# Substitutions in a minibinder against molybdopterin synthase catalytic subunit

A tyrosine on a surface loop was the landmark of the site examined here, on the molybdopterin synthase catalytic subunit from Alphaproteobacteria. The site also included two tryptophans on strands and a helix bearing a methionine and charged side chains. The binder was an 80-residue minibinder.

Target sequence: MGSLAPKIKIKIQNEDFDISEETKILQQNNTGAIVNFVGVVRGYDEKNNEIINSMTLEHYPGMTESEIEKIIIDCYKRWQLTGITVIHRVGNLKPTDQIVYVGVSSKHRQNAFDGCNFIMDWLKTRAPFWKQQENNKKKNWVNFNESDNQALRKWEK

Starting binder sequence: EVILRIRLPVESQLKVIRLLSDLKHSELAAEAIDGPPKPKEIKPGVYEIEIKLREGYENFSDEEIKEIAKKIADFLRSRI

This is the structural model for those sequences.
Amino acid sequence: MGSLAPKIKIKIQNEDFDISEETKILQQNNTGAIVNFVGVVRGYDEKNNEIINSMTLEHYPGMTESEIEKIIIDCYKRWQLTGITVIHRVGNLKPTDQIVYVGVSSKHRQNAFDGCNFIMDWLKTRAPFWKQQENNKKKNWVNFNESDNQALRKWEK
Amino acid sequence: EVILRIRLPVESQLKVIRLLSDLKHSELAAEAIDGPPKPKEIKPGVYEIEIKLREGYENFSDEEIKEIAKKIADFLRSRI
């Protein structure tokens, strides 16, 4: 009968985050595995053969956090996990800047992999972030593609 | 610039945000929409969504603008 209160951290912020500190927070007595994902701004848009100058992220304050919390709760229902951290940056970011941290801890590794993948698939397809990419002095809002929708479908019940 | 205003019979701000997230990930948004739609509750149970169209739509005919507005409205309303 250990602590079963789920550890949940959700941050939508402009400022950067420290991967090592966030991952260390997930190292609990009952943690056997941690899986994390860190998204970063690429410097080159291979699809359009263009240099990426910046990326601006917008969201709907308050509602974004609420939606992420719902997905985290669903994740805890699907797998036995010990901790979940989601930190997503907003505002203007430059190539190589960190965008997002997703950390998932569990007793055994497979649950941490599944949980992290589940959350990332949702963030890429359903989360209400609007991403504007500036390439060669032109700004465009980034679209998702059908393969991201297919990845999400594997988690449907 | 061309700005659309679409009214939706939705009582929940969370549902509105989900509808706008669905729109964001559509090919329709990729083709036509310039940035985040702006939701505003204009009375209980009704949201008005302000949508800016991409550069170039100011050169379209009234009929062409009506057609894209209908596609966007239908997309949103079908998912309520």

All structures and binding changes described here were computed, and none was measured. At each step, a script made one or two substitutions in the current lead, the best design up to that point. Substitutions always refer to the binder, and target residues, such as that tyrosine, Y60, are identified as the target's.

## Step 1: L20→E and A30→G

The predicted affinity of the L20→E, A30→G variant came out behind that of the starting design. Neither design could be placed reliably on the target, so contacts did not explain the difference. L20→E put a charge in place of a hydrophobic side chain in helix 1, and A30→G put a poor helix former into helix 2. Either could have been costly, and the starting design remained the current lead.

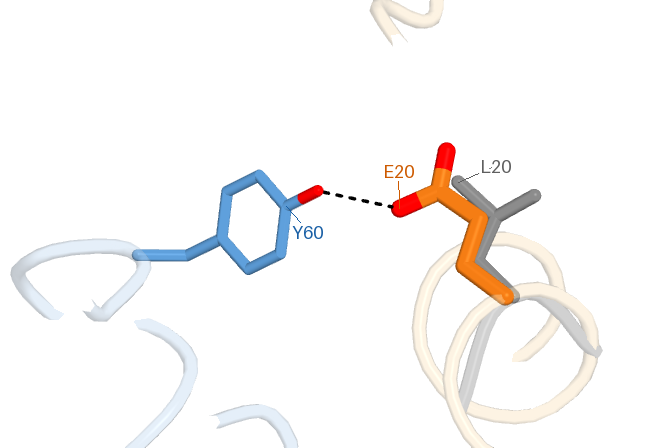
L20→E beside target Y60, with the old binder laid onto the new pose, the old side chain in gray, the new one in orange and the target in blue. Only one of the repeated predictions is pictured each time, with dashes for its possible hydrogen bonds; the description keeps to bonds found in a majority of the models.

## Step 2: I17→Y

For I17→Y, the model expected binding to rise sharply. The binder now adopted a well-defined position, with Y17 in helix 1 resting against target Y60 and M63. A tyrosine reaches farther than an isoleucine and offers a flat face to aromatic rings and methionine sulfur, which probably gave the helix an anchor it had lacked. The variant became the current lead.

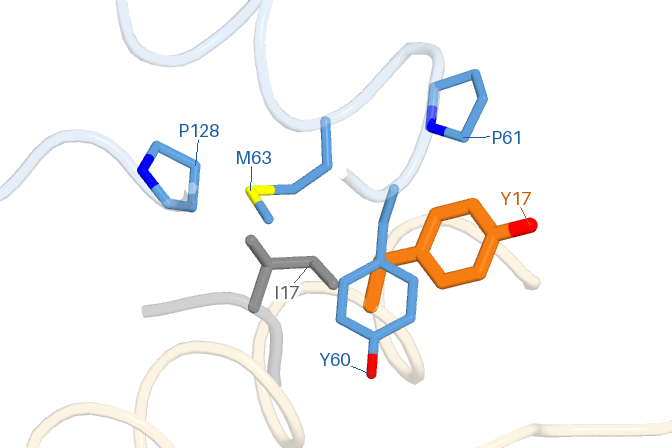
I17→Y with target Y60, P61, M63 and P128.

## Step 3: R18→Y

Modeling suggested that, upon R18→Y, the binder retained about the same affinity for the target. R18, in helix 1, had formed a salt bridge with target E67 but also lay near the positive charge of target K70. Y18 instead lay against target M63 and E67 and hydrogen bonded to S66 and E67. The new contacts and the relief of repulsion appeared to balance the lost salt bridge. The current lead kept R18.

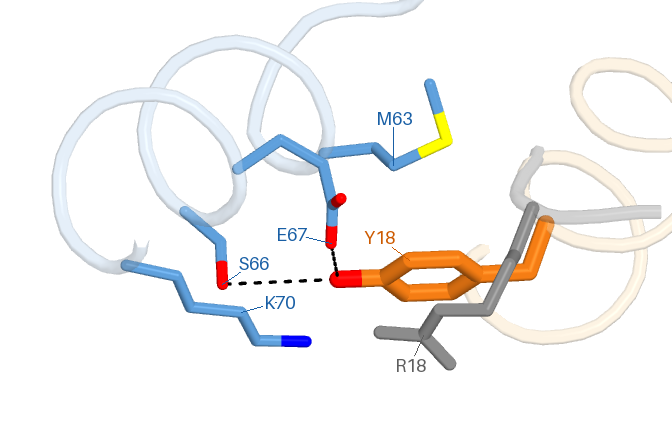
R18→Y with target M63, S66, E67 and K70.

## Step 4: G35→E

With G35→E, the prediction was for weaker binding than in the current lead. G35, in a loop, had only grazed target W130 and W141, whereas E35 made fuller contact with W141. Elsewhere, binder D34 settled against target W141 and binder R18 gained a hydrogen bond to target S66, while binder A30 lost its contact with target N143.

The added contacts did not account for the decline. The loop may have needed the backbone freedom of glycine, or holding carboxylates against a tryptophan may have cost them too much hydration. G35 was retained.

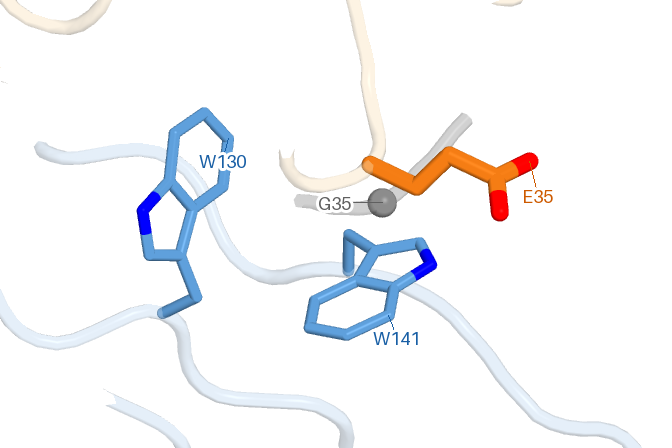
G35→E with target W130 and W141.

## Step 5: P37→I and R54→H

Applied together, P37→I and R54→H were predicted to be detrimental to binding. Both positions lay in loops. I37 preserved the backbone hydrogen bond to target Y60 but lost the contact that the proline ring had made with target W130. The shorter H54 only brushed target N143, to which R54 had hydrogen bonded. Packing was also lost between binder K24 and target F129, and between binder A30 and target N143. Each substitution removed an interaction, so neither could be singled out, and both were discarded.

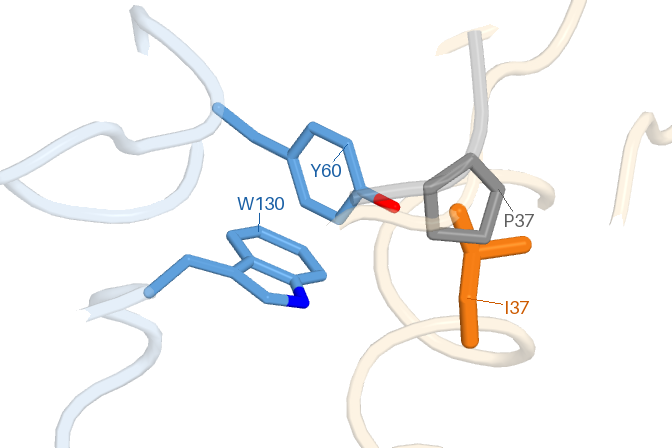
P37→I with target Y60 and W130.

## Step 6: Y17→V and H25→Y

The computed affinity of the Y17→V, H25→Y variant came out far behind that of the current lead. Before these changes to helix 1, Y17 had rested on target Y60 and M63, and H25 on target R126 and F144. Afterward, the binder had no dependable placement. Valine resembles the original isoleucine in being β-branched and lacking a ring, so loss of the Y17 anchor was a plausible cause, although H25→Y could also have contributed. Neither was kept.

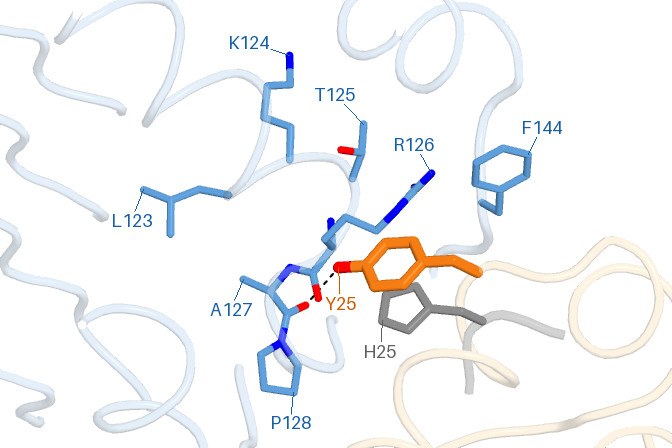
H25→Y with target residues L123 through P128 and F144.

## Step 7: H25→F

For H25→F, the model expected binding to rise. F25 maintained the contacts of histidine with target R126 and F144 and also reached target P128. A proline ring, a phenyl ring and the aliphatic stem of an arginine can form a largely nonpolar surface, which likely suited phenylalanine better than the smaller, more polar imidazole. F25 joined Y17 in the current lead.

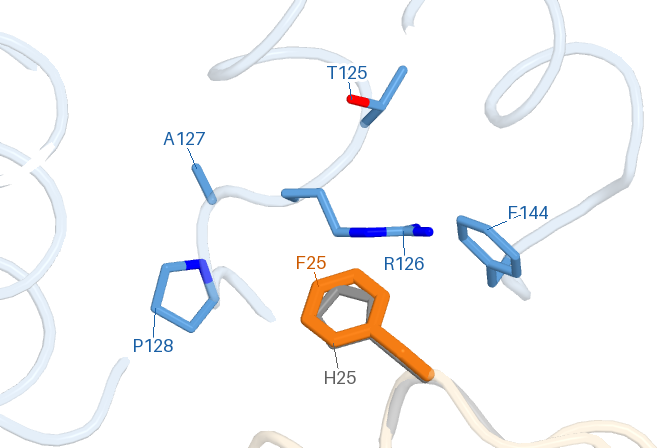
H25→F with target T125, R126, A127, P128 and F144.

## Step 8: D34→N

With D34→N, predicted binding was essentially unchanged relative to the current lead. Aspartate and asparagine both made only glancing contact with target W141 from this loop position. The two are nearly the same in size and shape, so the result suggested that the negative charge mattered little here. D34 stayed in place.

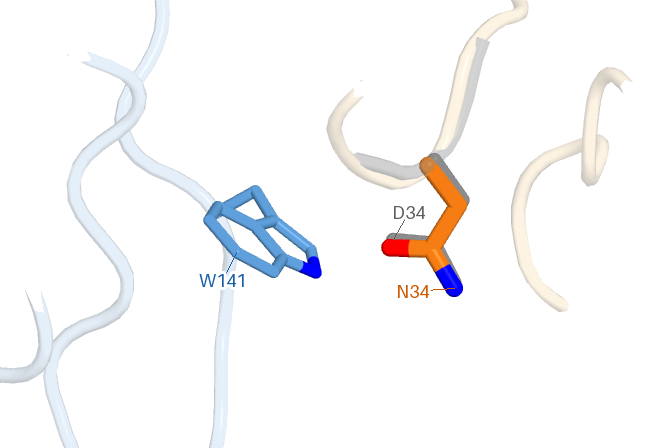
D34→N with target W141.

## Step 9: Y17→I and L20→M

Modeling suggested that, upon Y17→I and L20→M, the binder lost much of its affinity. In the current lead, Y17 and L20 both met target Y60 from the same face of helix 1, and Y17 also touched target M63. The variant could no longer be positioned with confidence. Because this step reversed the substitution that had first produced a defined complex, the missing ring was the likeliest cause, though the effect of the more flexible M20 was not isolated. The current lead was unchanged.

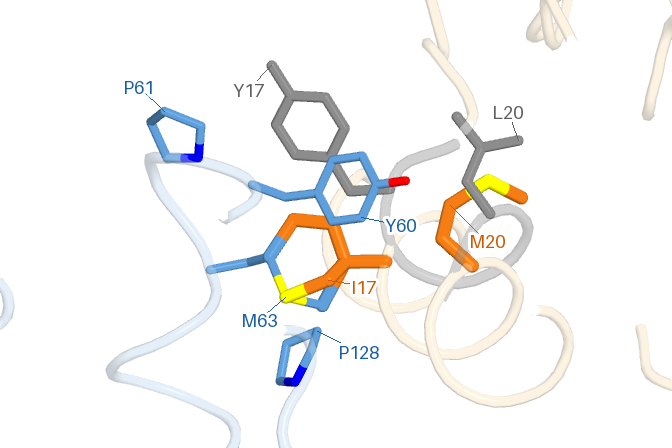
Y17→I and L20→M with target Y60, P61, M63 and P128.

## Step 10: F25→K and D34→P

Applied to this binder, F25→K and D34→P were predicted to be highly detrimental. F25 had lain against target R126, P128 and F144, and D34 had skimmed target W141, but the variant yielded no trustworthy arrangement of the two proteins. Lysine would have brought a positive charge to a mostly nonpolar patch beside an arginine, while proline could have distorted the loop. Their effects could not be separated, and both were dropped.

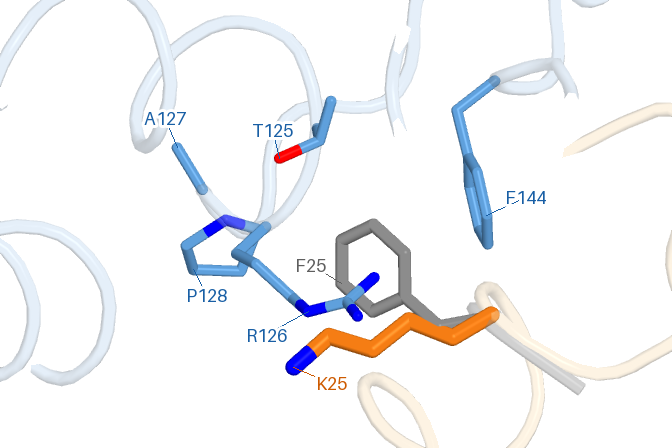
F25→K with target T125, R126, A127, P128 and F144.

## Step 11: R18→Y and K38→R

The predicted affinity of the R18→Y, K38→R variant came out ahead of that of the current lead. At position 18, the salt bridge to target E67 and the like-charge encounter with target K70 gave way to contact with target M63 and E67 and hydrogen bonds to E67 and K70. In strand 2, K38 had made no persistent contact, whereas R38 formed a salt bridge with target E58, perhaps because the longer side chain and its broad guanidinium engaged the carboxylate more readily.

R18→Y alone had been neutral in step 3, which pointed toward R38 as the source of the gain. That comparison used an earlier lead, however, and K38→R was not tested alone. Both substitutions were carried forward with Y17 and F25.

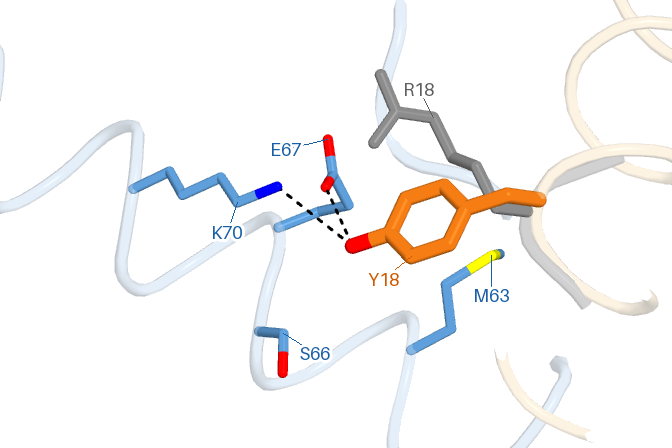
R18→Y with target M63, S66, E67 and K70.

## Step 12: D34→N

For D34→N in the updated lead, the model expected binding to hold. As before, either side chain sat at the fringe of target W141. Matching results in two backgrounds strengthened the inference that this position did not need a charge. The current lead again kept D34.

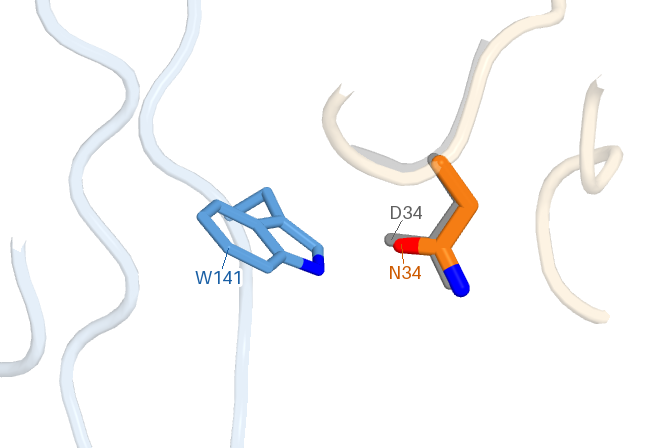
D34→N beside target W141.

## Step 13: D34→L

Modeling suggested that, upon D34→L, the binder suffered a large loss of affinity. L34 pressed against target W141, which aspartate had scarcely reached, but binder F25 lost its contact with target P128. One reading was that the hydrophobic side chain drew the loop toward the tryptophan and shifted helix 1 away from a more valuable interaction. As in step 4, closer contact with target W141 accompanied a poorer prediction. The substitution was rejected.

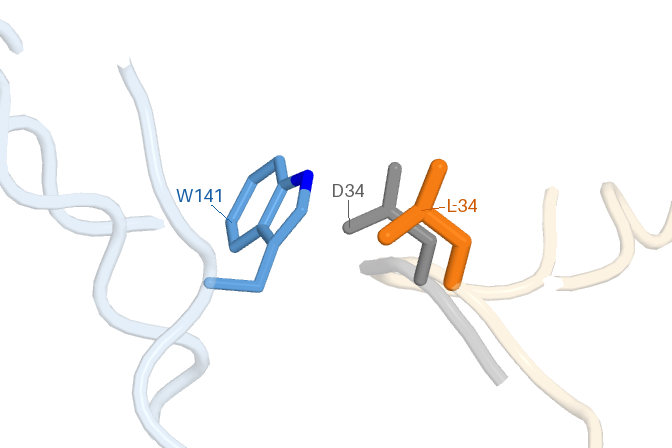
D34→L with target W141.

## Step 14: K24→R

With K24→R, predicted binding weakened relative to the current lead. From helix 1, both side chains hydrogen bonded to the backbone of target F129 and lay along target W130. The difference appeared at the neighboring binder residue, F25, which again parted from target P128. The bulkier guanidinium may have preserved the local interactions only by displacing the helix a little. K24 was retained.

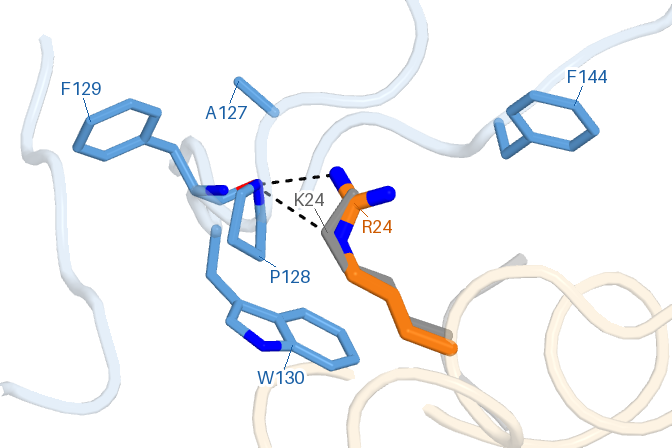
K24→R with target A127, P128, F129, W130 and F144.

## Step 15: R38→L

Applied to this binder, R38→L was predicted to be strongly detrimental to binding. The salt bridge to target E58 disappeared, and leucine, which is shorter and cannot pair with a carboxylate, found no lasting contact in its place. This single substitution supported the inference that the charge pair was an important part of the modeled interface. R38 stayed in the current lead.

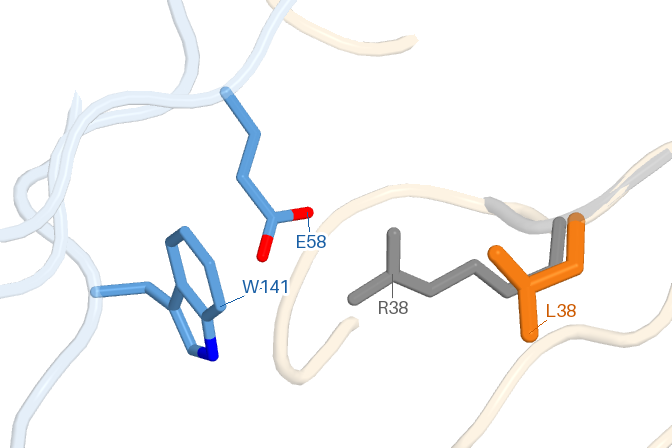
R38→L with target E58 and W141.

## Step 16: F25→I

The computed affinity of the F25→I variant came out far behind that of the current lead. I25 still touched target R126 and F144 but no longer reached P128. Hydrophobicity alone therefore seemed insufficient, and the length and flat shape of the phenyl ring probably mattered as well. β-branching may also have fitted the helix less comfortably. F25 was kept.

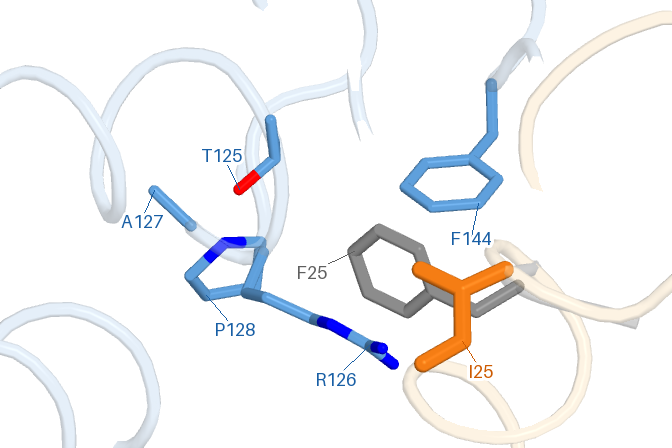
F25→I with target T125, R126, A127, P128 and F144.

## The design with I17→Y, R18→Y, H25→F and K38→R

The best design overall was the one produced in step 11. It was predicted to bind far better than the starting design and, unlike that design, had a confidently modeled interface.

Final binder sequence: EVILRIRLPVESQLKVYYLLSDLKFSELAAEAIDGPPRPKEIKPGVYEIEIKLREGYENFSDEEIKEIAKKIADFLRSRI

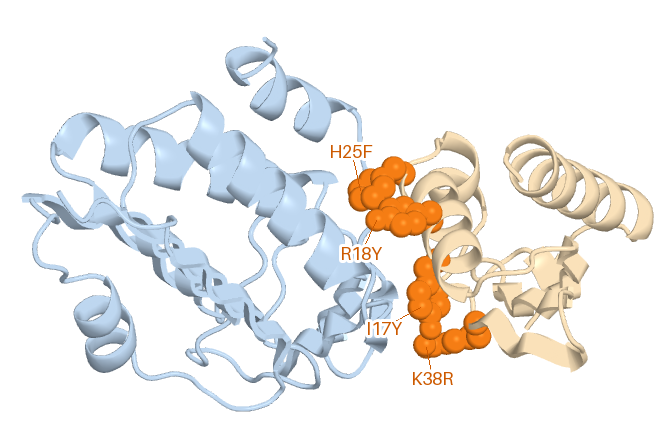
The whole final complex, with the target in pale blue, the binder in pale orange and the side chains that differ from the start as orange spheres.

## What the predictions favored against this target

The predictions favored a helix with aromatic anchors on two patches of the target. Binder Y17 covered target Y60 and M63, supported by L20 against Y60 and by L14, Y18 and S21 against M63. Binder F25 met target R126, P128 and F144, where phenylalanine outperformed histidine and isoleucine. Beside it, lysine was preferred to arginine at position 24 for engaging target W130 and the F129 backbone. Position 18, facing target E67 and K70, accepted either arginine or tyrosine.

Beyond the helix, the favored design had an arginine at position 38 paired with target E58, and binder E55 paired with target K138. Binder prolines lined the target's aromatic rings, with P36 against W130 and W141, P37 against W130 and P39 against Y60. Of these prolines, only P37 was varied, and never alone.

The predictions argued against β-branched aliphatic residues at the anchors, leucine at position 38 and glutamate in place of G35. At position 34, they favored a small polar side chain, charged or not, over leucine. Extra contact with target W141 brought no predicted benefit, and every single substitution that separated binder position 25 from target P128 was expected to weaken binding.